# Reshaping a minibinder for a DUF3726 domain

The starting design is a helical minibinder of 77 residues that rests its second and third helices against a DUF3726 domain-containing protein from Paracoccaceae.

Target sequence: MIVSSNELQMLVLKACRGVGVPMGQAQEVAVALAESPQALGALLPHLALPMKSAKFDFSDGLTVQGAALLRDFSACADAAALGVKPVRLCGLAACDLAHALARSRGLSIAAEGADVVFTEQEAVRPQVSRGAVVPEIWQQVASFAALTYVPETDASRLAGAGAGLSDND

Starting binder: MDEKFEEILRVLVKDVLRDSGIDSEDARRLKRILYSMFDNMGDNIDPEALEIVKKELKKLIKRVKRNDDEDDEDEDD

On binder helix 2, D26, R29 and L30 gather around target L82, while R32 forms a salt bridge with target D78. Further along, I33 lies against target A75, D78 and A79, M37 meets target F56 and F58, and N40 hydrogen-bonds to target S53, A54, R71 and D72. From binder helix 3, E56 and L60 touch target F58, and V64 touches target L82.

Every structure and outcome here is computed, with nothing measured in an experiment. Each round makes substitutions in the baseline, the best binder so far.

## Round 1: I33->L + L60->F

What happens with an isoleucine-to-leucine swap in helix 2 and a phenylalanine in helix 3?

Result: The variant ranks far lower and cannot be placed reliably. In the baseline, I33 fits against target A75, D78 and A79, and L60 against target F58. Both replacements are hydrophobic, so shape or size may be the problem.

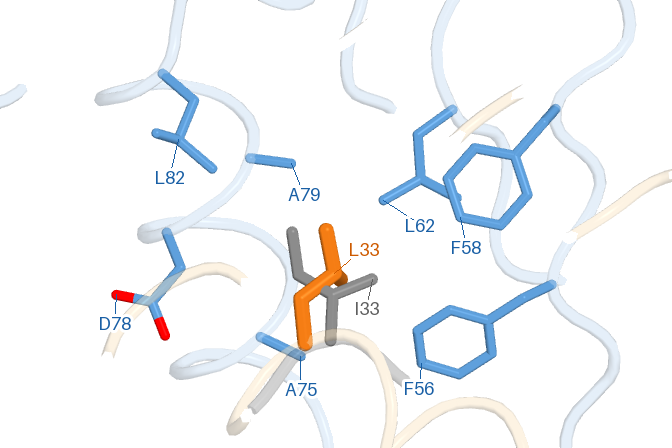
I33->L near target A75, D78 and A79, with the old side chain gray, the new one orange and target residues blue. Here and below, any dashes link polar atoms that lie close in one sampled model; the text counts only contacts that most of the models share.

## Round 2: K4->R + N40->Q

How does the binder fare with arginine in helix 1 and a longer amide in helix 2?

Result: It is predicted to bind worse, and its position becomes uncertain. K4 has no lasting contact with the target, whereas N40 holds a hydrogen-bond network that extra length could disturb. The pairing leaves the cause open.

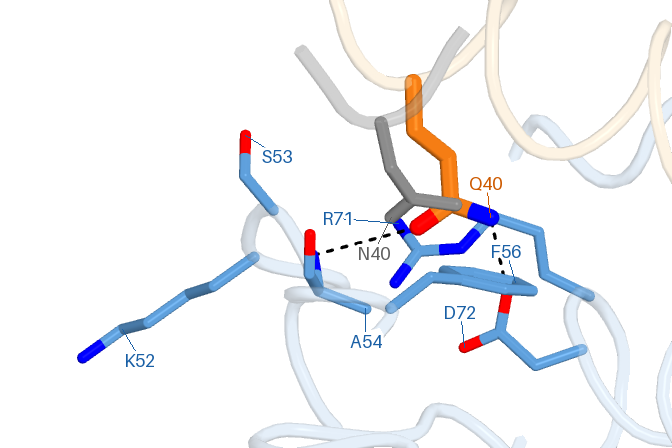
N40->Q beside target S53, A54, R71 and D72.

## Round 3: E56->D + R63->W

What do a shorter acid and a tryptophan do in helix 3?

Result: Predicted affinity rises, and this becomes the baseline. R63 only grazes target G61, V84 and K85, but W63 settles against them. Its broad ring plausibly covers this loop surface better, and it removes a positive charge near target K85. D56 keeps the contact with target F58, and binder K59 gains a hydrogen bond to that residue's backbone.

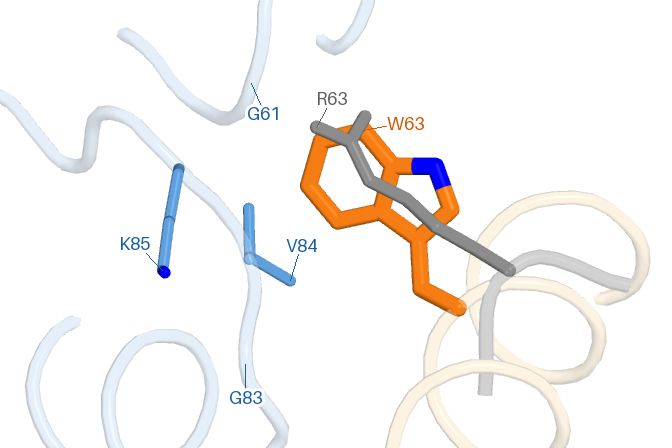
R63->W beside target G61, V84 and K85.

## Round 4: R29->H + I33->W

What follows from two aromatic rings in helix 2?

Result: The ranking is about the same, so the baseline stays. H29 hydrogen-bonds to target D78, while W33 reaches target F58 but leaves D78 and A79. The binder repositions, and its S36, M37 and N40 each give up a contact, so gains and losses may cancel.

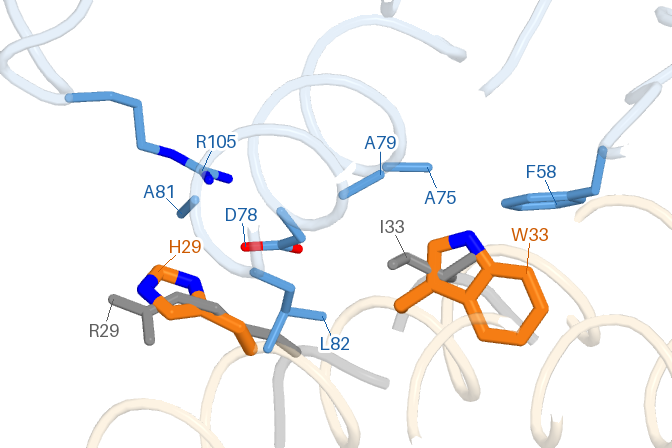
I33->W + R29->H among target F58, A75, D78, A81 and L82.

## Round 5: D26->N + M37->E + N40->Q

What if helix 2 loses one acid, gains another and lengthens an amide?

Result: The trio is predicted to boost binding greatly, and all three are carried forward. N26 still touches target L82, perhaps more comfortably without a charge. E37 keeps target F56 but releases F58, which binder I33 now reaches. Q40 retains hydrogen bonds to target A54, R71 and D72, and binder R32 picks up target S74. No substitution can be credited alone, and N40->Q also appears in round 2's lower-ranked pair, so context seems to matter.

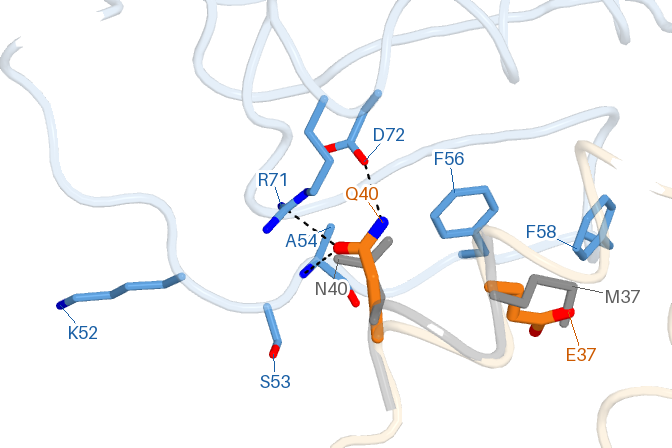
N40->Q + M37->E near target A54, F56, R71 and D72, with the old binder laid onto the new pose.

## Round 6: D39->V + D56->W

How does replacing two aspartates with hydrophobic residues play out?

Result: Predicted affinity falls sharply, and no dependable binding arrangement emerges. D39 makes no regular target contact, while D56 sits against target F58. Tryptophan may crowd that site, though valine, a weak helix former, could also contribute.

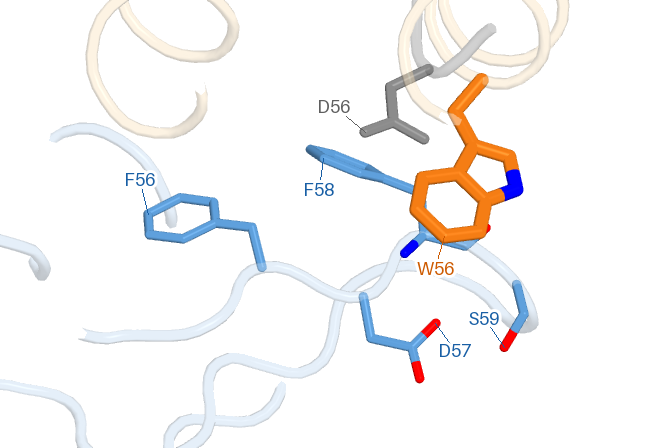
Binder D56->W beside target F56, D57, F58 and S59.

## Round 7: Q40->D + N67->R

What comes of adding a negative charge to helix 2 and a positive one to helix 3?

Result: Predicted binding hardly changes, and neither is kept. D40 forms a salt bridge with target R71 but also lies near the like-charged target D72. R67 loses N67's hydrogen bond to the backbone of target L82 and approaches target K85. Repulsion may offset the new attraction.

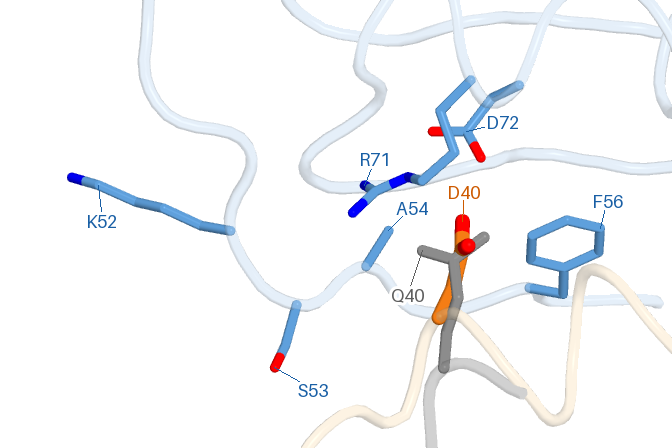
Q40->D near target A54, F56, R71 and D72.

## Round 8: Q40->L + D56->T

What about leucine at position 40 and threonine at 56?

Result: This pair ranks much lower, with no trustworthy placement. Leucine's side chain cannot replace Q40's hydrogen bonds to target R71 and D72, a likely cost. Threonine also alters the residue facing target F58, so the blame may be shared.

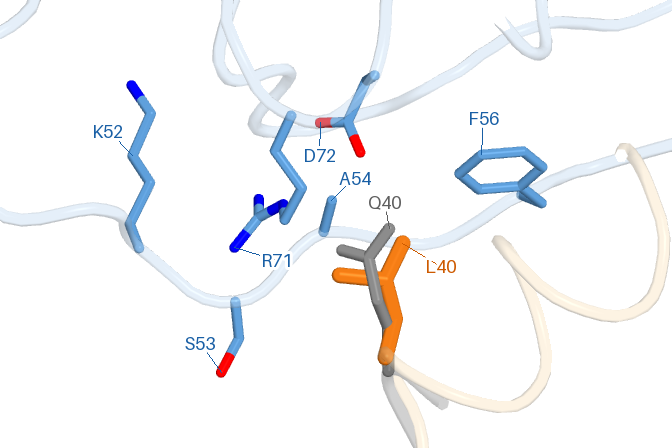
Q40->L beside target A54, R71 and D72.

## Round 9: D2->A + N26->L

How do alanine near the N-terminus and leucine in helix 2 compare with the baseline?

Result: The variant is predicted to bind far more weakly. Position 2 stays clear of the target, and L26 touches target L82 just as N26 does. Binder R29 loses target A81 and binder R32 loses target S74, but these small changes hardly explain so large a drop.

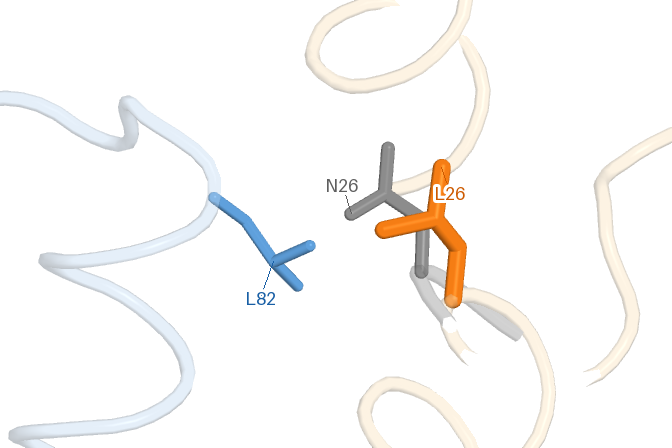
N26->L next to target L82.

## Round 10: L30->I + V64->G

What is the effect of isoleucine in helix 2 and glycine in helix 3?

Result: The design is predicted to bind more tightly and becomes the baseline. I30 keeps the contact with target L82, while G64 only brushes it. Binder L60 and N67 now lie against that leucine, and binder R29 leaves it. Removing valine's side chain may let helix 3 settle closer, although the two substitutions are not tested separately.

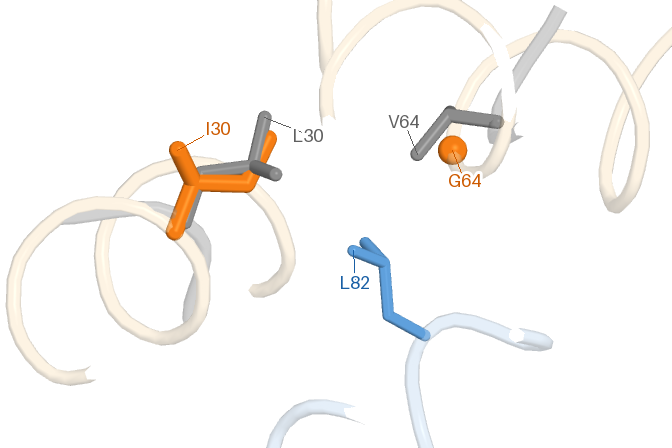
L30->I + V64->G around target L82.

## Round 11: E37->L + W63->Y

What happens when glutamate becomes leucine and tryptophan becomes tyrosine?

Result: Together they are predicted to diminish binding greatly. L37 adds a contact with target F58, Y63 trades target K85 for L82, and binder Q40 loses its hydrogen bond to target R71. The smaller ring or the lost bond may outweigh the added hydrophobic contact.

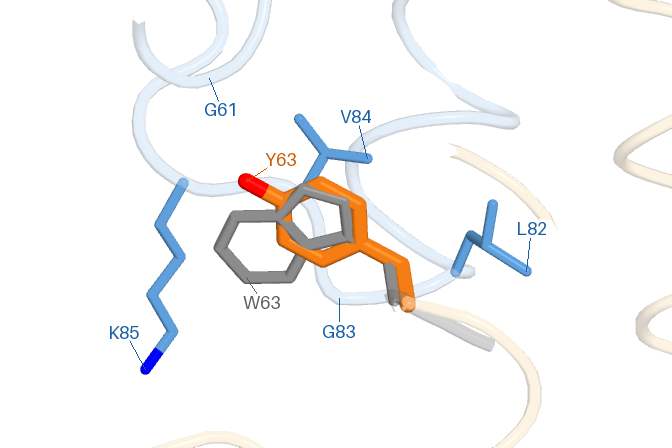
W63->Y near target L82, G83, V84 and K85.

## Round 12: L9->V + N67->K

What do valine in helix 1 and lysine in helix 3 bring?

Result: The ranking holds roughly level, and the baseline stands. Position 9 remains off the interface. K67 exchanges contact with target L82 for a hydrogen bond to the backbone of target A81. Binder R32 loses target S74 and its salt bridge with target E28, possibly balancing that gain.

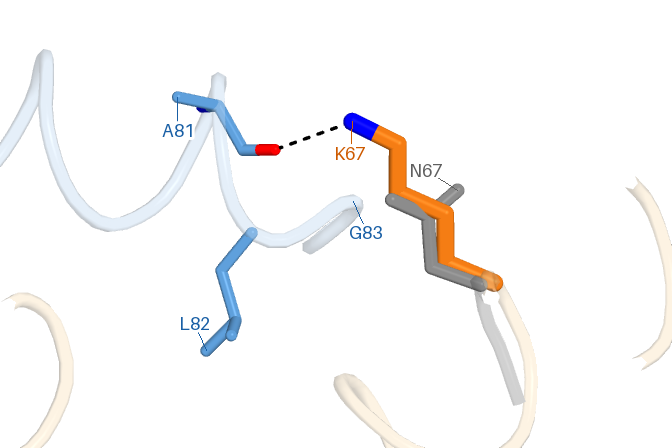
N67->K beside target A81, L82 and G83.

## Round 13: E37->D + K59->D

How does the design respond to aspartate at both 37 and 59?

Result: Predicted affinity is essentially unchanged, and the pair is set aside. D37 still meets target F56. D59 drops the hydrogen bond to the backbone of target F58, and binder I33 loses target A75, suggesting that neither contact is essential.

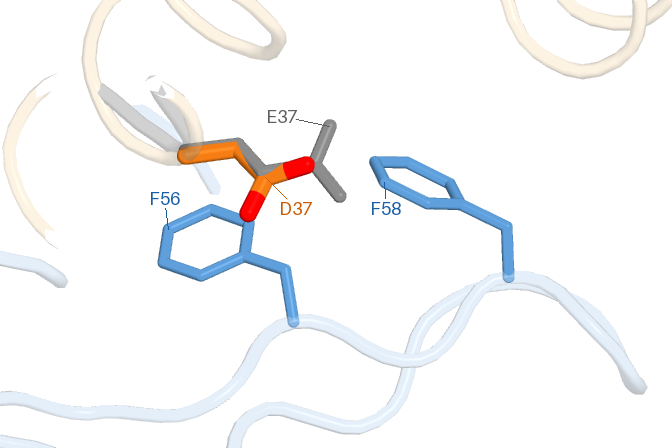
E37->D near target F56 and F58.

## Round 14: R29->Y + R32->K

What if two helix 2 arginines give way to tyrosine and lysine?

Result: The binder is predicted to bind much worse. R32 forms salt bridges with target E28 and D78, whereas K32 holds no consistent contact, so charge alone appears insufficient. Y29 keeps target D78 but swaps A81 for L82. The whole binder moves, and its I33, Q40 and N67 also shed contacts.

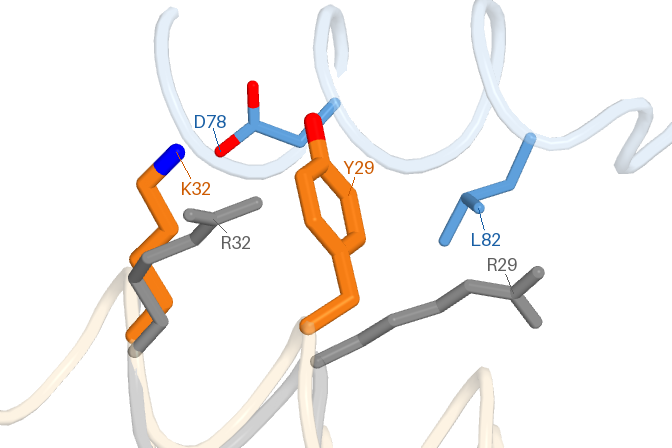
R32->K + R29->Y near target D78 and L82, with the old binder laid onto the new pose.

## Round 15: I30->D + I33->V

What becomes of the design with aspartate and valine in place of two isoleucines?

Result: It ranks far lower, and where it sits is unclear. Aspartate puts a charge where I30 meets the hydrophobic target L82, which is probably costly. Valine may also be too short to span target F58, A75, D78 and A79 as I33 does.

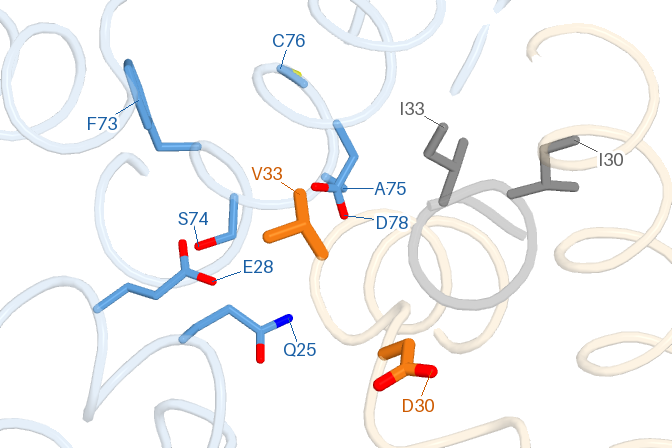
I33->V + I30->D with target Q25, E28, S74, A75 and D78, the variant laid onto the earlier design's pose.

## Round 16: R29->K + I30->L + L60->I

How do three chemically conservative swaps fare together?

Result: Predicted affinity falls steeply, and the complex is poorly defined. In the baseline, R29 lies along target D78 and A81, I30 meets target L82, and L60 bridges target F58 and L82. Leucine at 30 works in earlier baselines, which casts some suspicion on the shapes of K29 and I60.

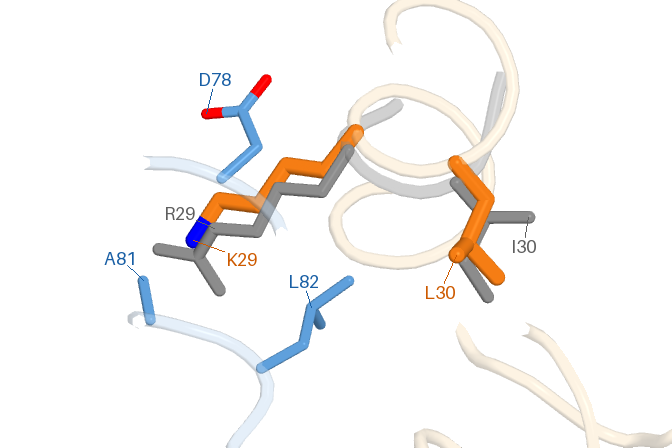
R29->K + I30->L near target D78, A81 and L82.

## Round 17: R29->N + I30->F

What do asparagine and phenylalanine do at adjacent helix 2 positions?

Result: Much weaker binding is predicted, without a convincing placement. Asparagine may lack R29's reach across target D78 and A81, while phenylalanine may be too bulky for I30's place beside target L82.

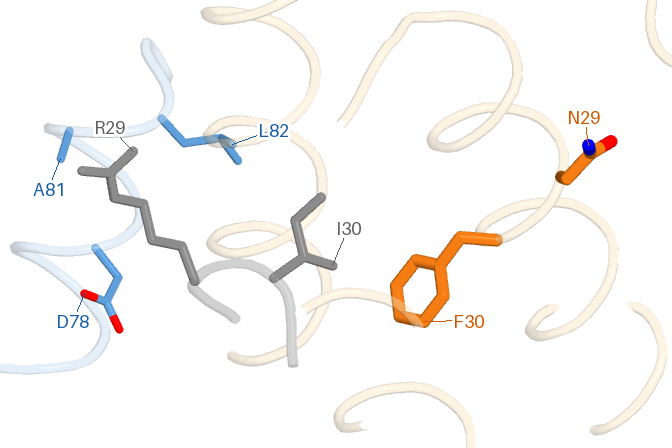
R29->N + I30->F near target D78, A81 and L82, with the variant laid onto the earlier design's pose.

## Round 18: R29->N + L60->D

What if that asparagine is paired with aspartate in helix 3?

Result: This variant ranks far lower too, and finds no reliable position. Aspartate would bring a charge to L60's hydrophobic site between target F58 and L82. Since R29->N is shared with round 17, it could also contribute to both declines.

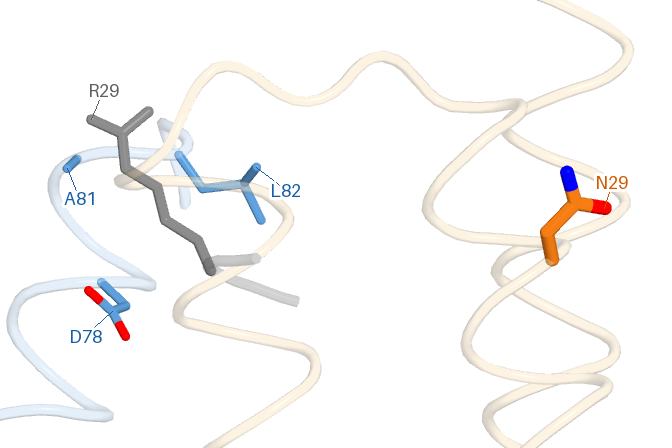
R29->N near target D78, A81 and L82, with the variant laid onto the earlier design's pose.

## The final design

The best design comes from round 10 and carries D26->N + L30->I + M37->E + N40->Q + E56->D + R63->W + V64->G. It ranks far higher than the start, and its interface is predicted with confidence.

Final binder: MDEKFEEILRVLVKDVLRDSGIDSENARRIKRILYSEFDQMGDNIDPEALEIVKKDLKKLIKWGKRNDDEDDEDEDD

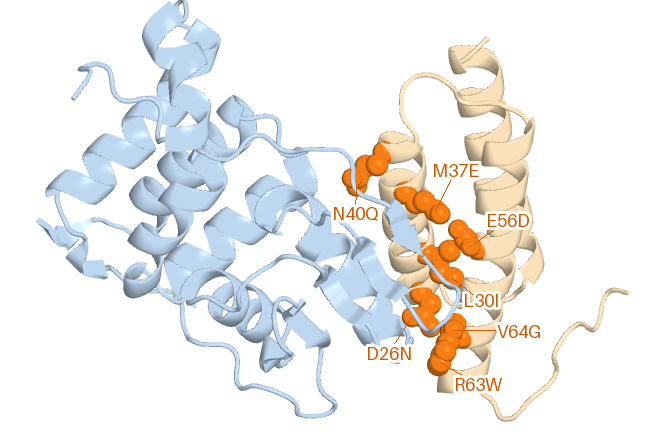
The whole final complex, with the target pale blue, the binder pale orange and side chains that differ from the start as orange spheres.

## What does this target want from a binder?

The predictions favor a closely fitted hydrophobic center, with binder I30, I33 and L60 covering target F58, A75, A79 and L82. Glycine at binder position 64 appears to leave useful room, and tryptophan at 63 suits the target loop from G83 to K85.

Around that center, they favor binder R32 for target E28 and D78, R29 along target D78 and A81, and a polar residue such as Q40 for target R71 and D72. Binder N26, an acid at 37 and D56 complete the preferred set, while positions 59 and 67 look more tolerant.

Because the substitutions come in groups, the cautions are inferences. The predictions argue against charges at binder positions 30 and 60, leucine at 26, 37 or 40, and tryptophan at 56. They also discourage assuming that a similar side chain will do: variants with lysine for arginine, tyrosine for tryptophan, or a reshaped aliphatic residue at 33 or 60 rank far lower.